# A nanobody against a Bacillales thiol-disulfide oxidoreductase

The nanobody covers a surface of this thiol-disulfide oxidoreductase made mostly of loops near the N-terminus, with a few strand and helix residues alongside. The surface mixes hydrophobic side chains with charged ones, many of them glutamates. All structures here are predicted, and every statement about binding is computed from their interfaces rather than measured.

Target sequence: MKIRNPMPPLEGEEVILNEHKFERQIEGRLVLIYFWSISCKQCEGSLVKLNELKQIFRSKLNILTVHMPRAEKDKAMDPIKDKIENLAIPFPVFVDSELKISDAFQNQIVPAFYLFDQEGLLRFYKVGLMSTKQLEQKISRII

Starting nanobody: DVQLVESGGGLVQPGGSLRLSCAASESISRRSIKAWYRQGPGEQRELVAVITSSGSPSYADSVKGRFTISRDNAKNMVYLLMSNLRPEDTAVYYCNRLFRRPWGQGTQVTVSS

Modelled complex:
């Protein structure tokens, strides 16, 4: 992914979990795409903190998540569903077991963060851990 | 290059029905997640309905129970059946892959007595 590239299509044969959490309002909003895996313990802390970020920006920010397997065992659907329930994840979860979304983003590592502006163009990304404070600062500079 | 083309809009009285169609070209994956959006006069564009690759629908509260989204993957078509239409449903309706740009021309729906 390069800065100012449009968001790749979110497509494939994958199931979307928590689909009822899709935001209705899309105009004038940033989109944060978060890549995670059930086998990534560091990813869990960020998921909880993303809800805090959502509360700060509310209607100005949409958050979507992509479950990216790191091994074949990460593809099992029941463990993914259990993790979403146990962490009370409040965002849609794209189950990317065939890595179609991950490949379109050229993303190889979790956690990863991709921030798109109100026109759907990539403004920032980070592969690896990133604090909620750092994300807040990046979002504030674009809004 | 026109990739998704909306059609089926028109003028209808309150309580009436319309069926919108979205024809996607072969360059658009027939399994991509599709959505209908609308933009009313002086309003921001809003998400109206989503349909997943497997055919699972989701709706905005304002249209739930009145609108039905469906798809025919073999034809690369998406539909929006709108029933019990109200004046506030007046908008240009757009079809696209979820969260993708650019927008097409859309199809105008006008609900007026």
């Amino acid at each position: 992914m390069k800065i100012r590239n449009p968001m790749p299509p979110l497509e494939g044969e994958e199931v979307i979990l928590n689909e009822h959490k899709f935001e209705r309002q899309i105009e004038g909003r940033l989109v944060l795409i978060y890549f995670w895996s059930i086998s990534c313990k560091q990813c869990e802390g960020s998921l909880v903190k993303l809800n805090e970020l959502k509360q700060i920006f509310r209607s100005k920010l949409n958050i979507l998540t992509v479950h990216m397997p790191r091994a074949e065992k990460d593809k099992a659907m029941d463990p993914i569903k259990d993790k979403i329930e146990n962490l009370a994840i409040p965002f849609p979860v794209f189950v990317d077991s065939e890595l179609k979304i991950s490949d379109a983003f050229q993303n190889q590592i979790v956690p990863a963060f991709y921030l798109f502006d109100q026109e759907g163009l990539l403004r920032f990304y980070k592969v690896g851990l990133m604090s909620t404070k750092q994300l807040e600062q990046k979002i504030s500079r674009i809004i | 290059d026109v990739q998704l083309v909306e059609s089926g809009g028109g003028l209808v009285q309150p309580g009436g029905s319309l069926r919108l169609s979205c024809a996607a070209s072969e360059s658009i994956s027939r399994r991509s997640i599709k959505a209908w959006y609308r933009q009313g006069p002086g309003e921001q564009r809003e998400l109206v309905a989503v349909i997943t690759s497997s055919g699972s629908p989701s709706y905005a509260d304002s249209v739930k129970g009145r609108f039905t989204i469906s798809r025919d993957n073999a034809k690369n078509m998406v539909y929006l059946l709108m029933s019990n239409l109200r004046p506030e449903d007046t908008a240009v309706y757009y079809c696209n892959r979820l969260f993708r740009r650019p927008w097409g021309q859309g199809t105008q729906v006008t609900v007026s007595s």

Each mutant is made from the current lead, the best design so far, and compared with it. Substitutions are always in the nanobody. The starting design has no reliable placement on the target, so its contacts cannot be assigned.

## The CDR1 and CDR2 loops

Mutant 1 changes Arg31 to Gln in CDR1 and is predicted to impair binding. The side chain stays polar but gives up its positive charge. Neither version docks convincingly, so no particular contact accounts for the result.

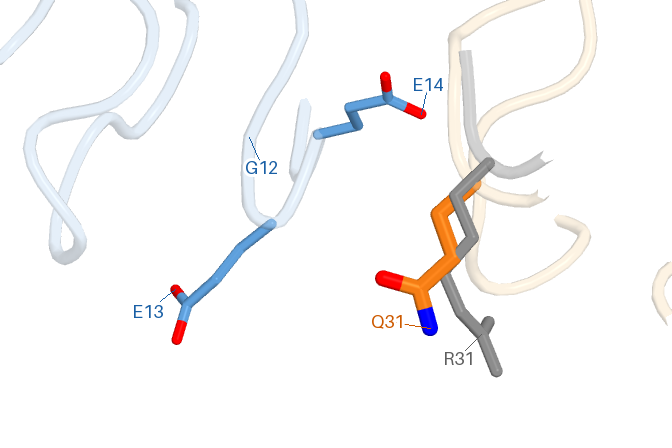
Arg31 to Gln near target Gly12, Glu13 and Glu14, with the old side chain in gray, the new one in orange and target residues in blue. Here and below, any dashes link polar atoms that lie close in one sampled model; the text counts only contacts that most of the models share.

Mutant 2, Ser29 to Arg in CDR1, gives a predicted loss. A small hydroxyl side chain becomes long and cationic, and the placement stays uncertain. Adding positive charge against an acidic surface is evidently not enough.

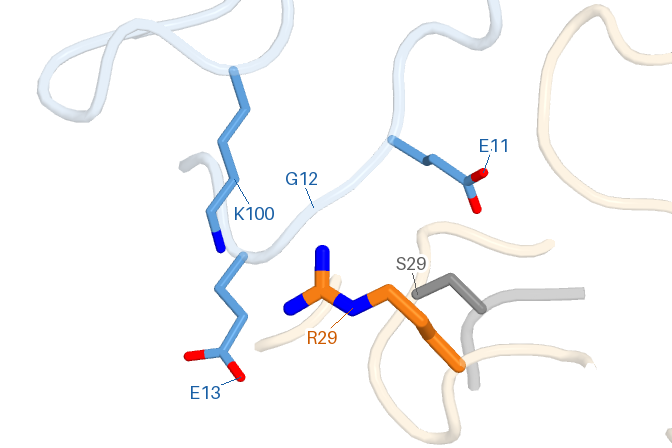
Ser29 to Arg, with target Glu11, Gly12, Glu13 and Lys100.

Mutant 3 takes Pro57 to Ala in CDR2 and leaves predicted binding about the same. Removing the proline ring should loosen the backbone, but no definite binding mode emerges, and the substitution is not kept.

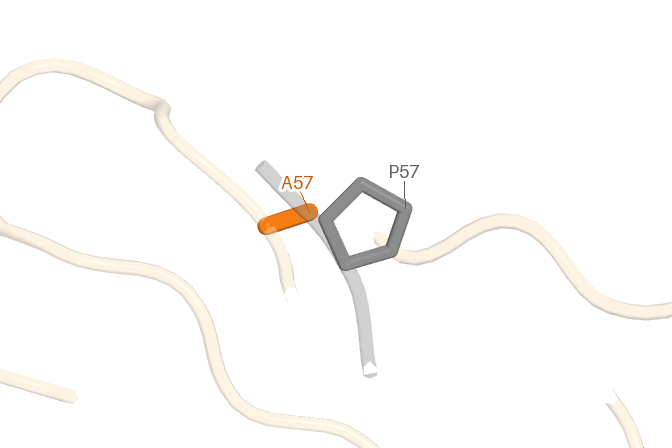
Pro57 to Ala, with no target residue near enough to draw.

## CDR3, alone and with the neighboring loops

Mutant 4 pairs Pro57 to Asn in CDR2 with Arg97 to Lys in CDR3, and is predicted to bind more weakly. Lysine keeps the charge but lacks arginine's flat guanidinium group. With no trustworthy pose and two substitutions at once, the cause stays open.

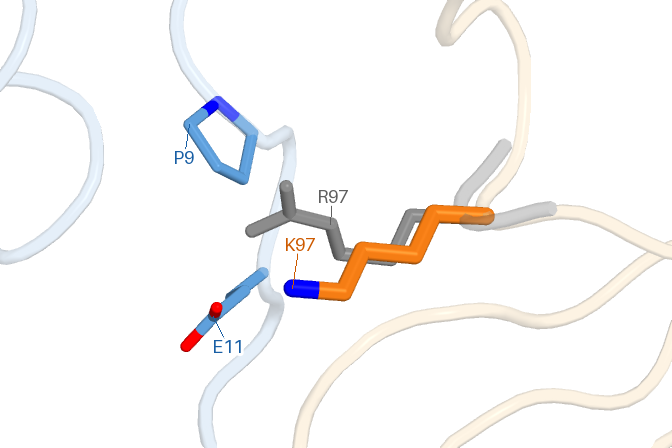
Arg97 to Lys beside target Pro9 and Glu11.

In mutant 5, Arg31 to Asn in CDR1 and Arg101 to Leu in CDR3 are together predicted to weaken binding. Losing two positive charges might matter near so many glutamates, but the model is too uncertain to show it.

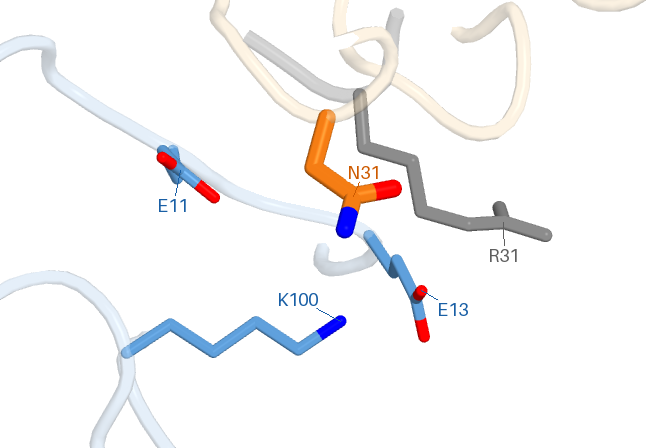
Arg31 to Asn near target Glu11, Glu13 and Lys100, with the old binder laid onto the new pose.

Mutant 6 combines Ile33 to Val in CDR1 with Arg100 to Gly in CDR3, for a predicted loss. One substitution trims a hydrophobic side chain and the other removes a charged one. The complex remains poorly defined, and neither can be singled out.

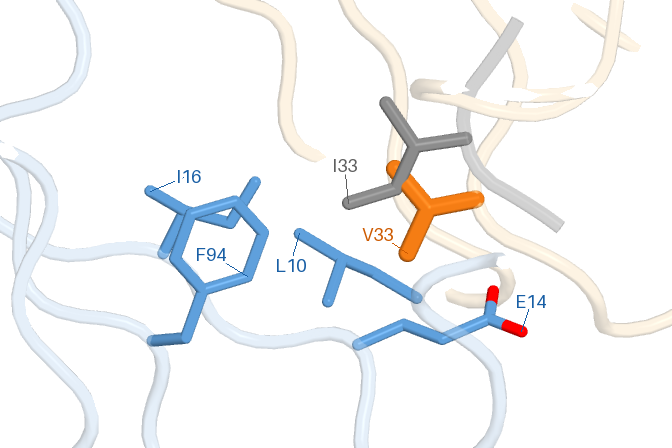
Ile33 to Val among target Leu10, Glu14, Ile16 and Phe94.

Mutant 7, Phe99 to Gly in CDR3, is predicted to impair binding. The aromatic ring may supply useful hydrophobic surface, or glycine may make the loop too mobile. There are no dependable contacts to decide between these readings.

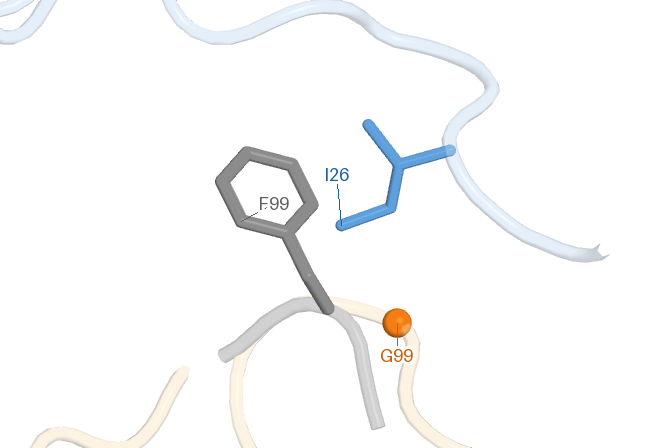
Phe99 to Gly near target Ile26, with the old binder superimposed on the new pose.

Mutant 8 carries Arg31 to Gln and Phe99 to Trp, and is predicted to bind more weakly. The larger ring does not settle the nanobody on the target. Since Gln31 alone already gives a predicted loss, this says little about tryptophan itself.

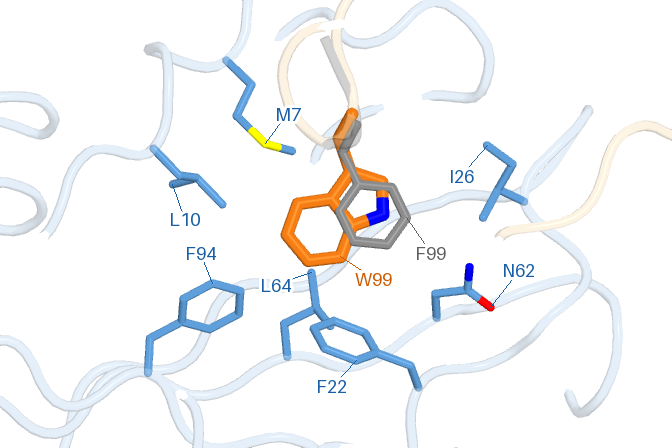
Phe99 to Trp, with target residues including Met7, Phe22, Ile26 and Asn62.

Mutant 9 changes Thr52 to Tyr in CDR2, along with Phe99 to Arg and Arg100 to Gln in CDR3, and the result is a predicted loss. CDR2 gains bulk, while a positive charge in CDR3 moves into the place of the aromatic ring. The docking is again too doubtful to offer an explanation.

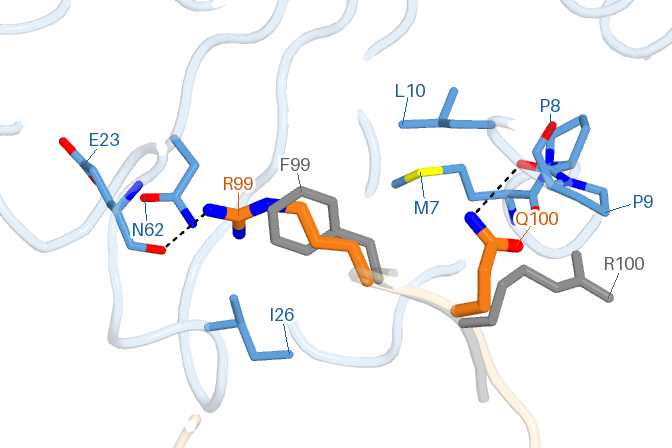
Phe99 to Arg and Arg100 to Gln, with target residues including Met7, Pro9, Ile26 and Asn62.

In mutant 10, Leu98 to Met in CDR3 is predicted to weaken binding. Both residues are hydrophobic, so leucine's branched, less flexible shape may matter, though no reliable pose supports the inference. The starting design remains the current lead.

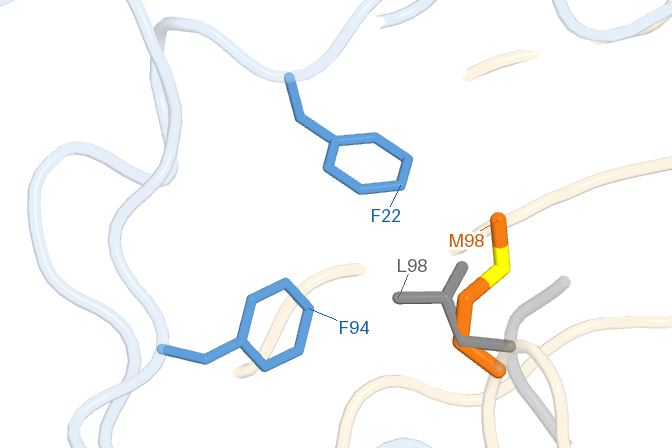
Leu98 to Met beside target Phe22 and Phe94.

Mutant 11 joins Ser32 to Ala in CDR1 with Phe99 to Tyr in CDR3, and is predicted to improve binding. The nanobody now takes a well-defined position. Its Tyr99 rests against target Met7, Ile26, Val31 and Leu64 and hydrogen-bonds to target Asn62, while its Ala32 only grazes target Leu10 and Glu11.

Tyrosine plausibly suits this hydrophobic patch because it keeps the ring and adds a hydroxyl for the polar Asn62. No mutant separates its effect from that of Ala32, however. Both pass into the current lead.

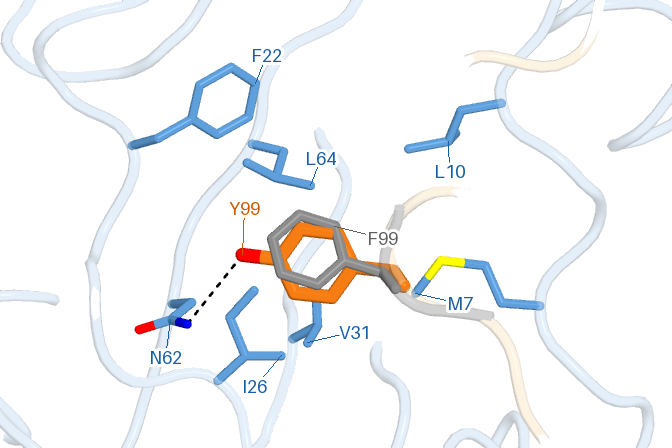
Phe99 to Tyr, with target residues including Met7, Ile26, Val31, Asn62 and Leu64.

## CDR1 and the target's acidic loop

Mutant 12 makes three substitutions, Arg31 to Gln and Lys34 to Met in CDR1 and Arg100 to Gly in CDR3, and is predicted to bind far more tightly. The old Arg31 forms a salt bridge with target Glu13 but also lies close to the like charge of target Lys100. Neutral Gln31 hydrogen-bonds to that lysine instead, which may turn a repulsion into an attraction. Nanobody position 34 has no consistent target contact before or after.

Gly100 gives up the arginine's packing against target Pro9 and its hydrogen bond to the backbone of target Met7. Also lost are the hydrogen bond from Ser29 to target Glu11 and the packing of Thr52 and Tyr99 against target Glu14 and Met7, respectively. The contacts therefore explain so large a predicted gain only in part, and no single substitution can take the credit. Gln31 alone is a predicted loss in the starting design, so any benefit seems to depend on the surrounding sequence. All three are carried forward.

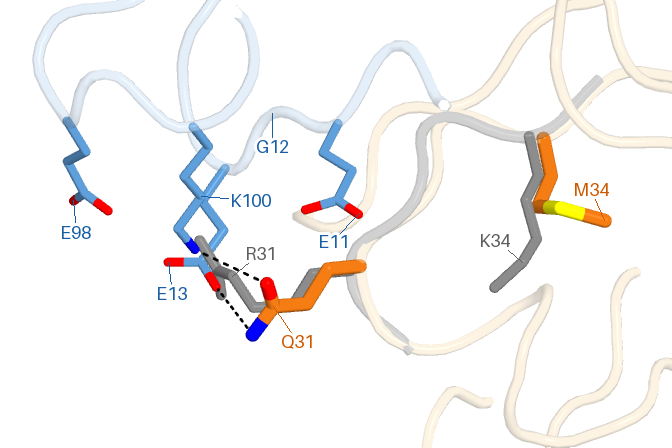
Arg31 to Gln and Lys34 to Met, with target Glu11, Gly12, Glu13, Glu98 and Lys100.

Mutant 13, Arg30 to Pro in CDR1, is predicted to strengthen binding. Neither residue holds a lasting contact with the target. Elsewhere, nanobody Ser29 regains its hydrogen bond to target Glu11, and nanobody Ser53 gains a backbone-to-backbone hydrogen bond with target Gly12. Proline may act indirectly, restricting CDR1 to a shape that fits the target loop. This mutant becomes the current lead.

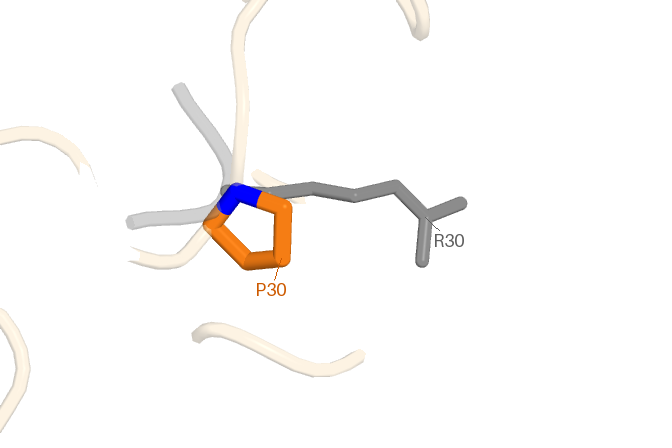
Arg30 to Pro, with no target residue within drawing distance.

## Around the target's hydrophobic surface

Mutant 14 brings Ser29 to Asp and Ala32 to Thr in CDR1 together with Val50 to Arg in CDR2, and gives a large predicted loss. In the current lead, Ser29 hydrogen-bonds to target Glu11, Ala32 brushes target Leu10 and Glu11, and Val50 lightly contacts target Ile16 and Phe22. The mutant has no credible placement. Aspartate could repel target Glu11, threonine could crowd the loop, and arginine would bring bulk and charge next to hydrophobic residues. These possibilities cannot be separated, and none of the substitutions is kept.

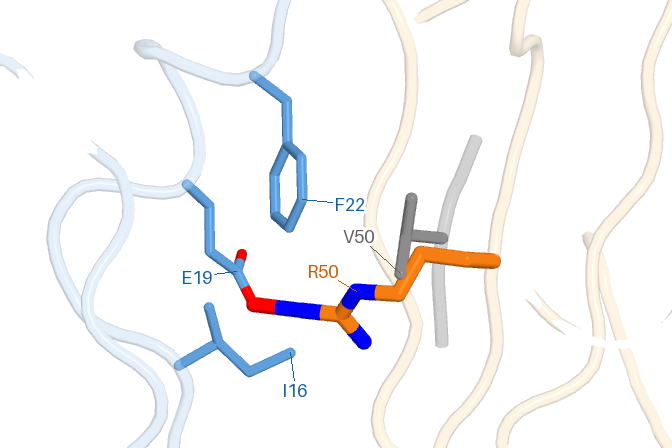
Val50 to Arg near target Ile16, Glu19 and Phe22.

Mutant 15 changes Tyr99 to Trp and Arg101 to Leu in CDR3, and is predicted to impair binding severely. In the current lead, Tyr99 sits against its hydrophobic patch, which again includes target Met7, and hydrogen-bonds to target Asn62. Nanobody Arg101 hydrogen-bonds to the backbone of target Gln118 and lies against target Glu119. With both replaced, the defined pose disappears. Tryptophan may be too large for the site, and leucine's side chain cannot donate a hydrogen bond, so either or both could be responsible. The current lead stands.

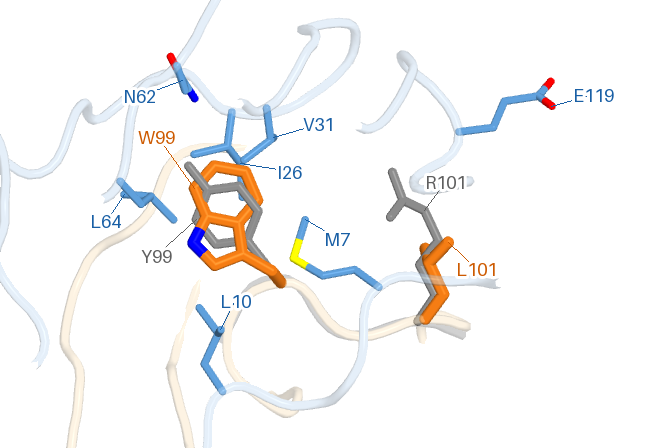
Tyr99 to Trp and Arg101 to Leu, with target residues including Met7, Ile26, Asn62 and Glu119.

## The whole interface

The best design overall is mutant 13, which is predicted to bind far more tightly than the start and has a confidently modelled interface. It carries Arg30 to Pro, Arg31 to Gln, Ser32 to Ala, Lys34 to Met, Phe99 to Tyr and Arg100 to Gly.

Final nanobody: DVQLVESGGGLVQPGGSLRLSCAASESISPQAIMAWYRQGPGEQRELVAVITSSGSPSYADSVKGRFTISRDNAKNMVYLLMSNLRPEDTAVYYCNRLYGRPWGQGTQVTVSS

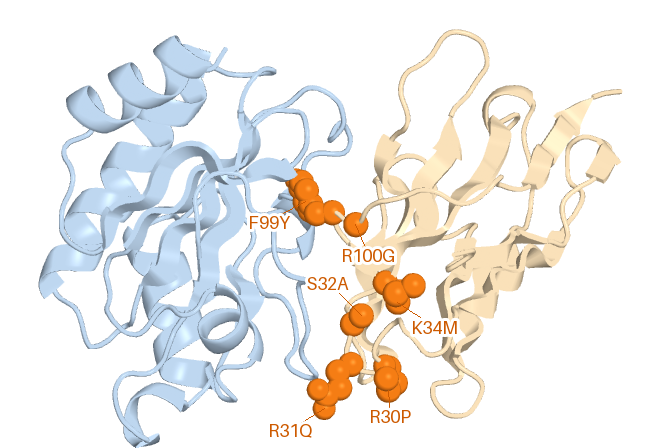
The final complex, with the target in pale blue, the nanobody in pale orange and side chains that differ from the start as orange spheres.

The predictions favor a binder with a hydrophobic center. Nanobody Ile33 and Leu98 both lie against target Leu10 and Phe94, and Tyr99 offers a ring for the patch around target Ile26 along with a hydrogen bond to Asn62. The framework extends this surface, although no mutant tests it: Tyr37 and Leu47 contact target Ile26, and Arg45 forms a salt bridge with target Glu27.

Along the acidic loop, the models favor neutral hydrogen-bonding residues. Nanobody Ser29 pairs with target Glu11, Gln31 with nearby target Lys100, and Ser53 and Ser54 with the loop's backbone. Proline is preferred to arginine at nanobody position 30, probably for loop shape, and Arg101 reaches the target backbone at Gln118. Ala32, Met34 and Gly100 belong to the favored design, but their individual roles are unresolved.

The predictions argue against charge of either sign at nanobody position 29, methionine at 98, and glycine, arginine or tryptophan at 99. They also discourage arginine at 50 and leucine at 101. Several of these warnings rest on combined substitutions or uncertain poses, so the safest reading is to keep the hydrophobic center closely fitted and preserve the hydrogen bonds around it.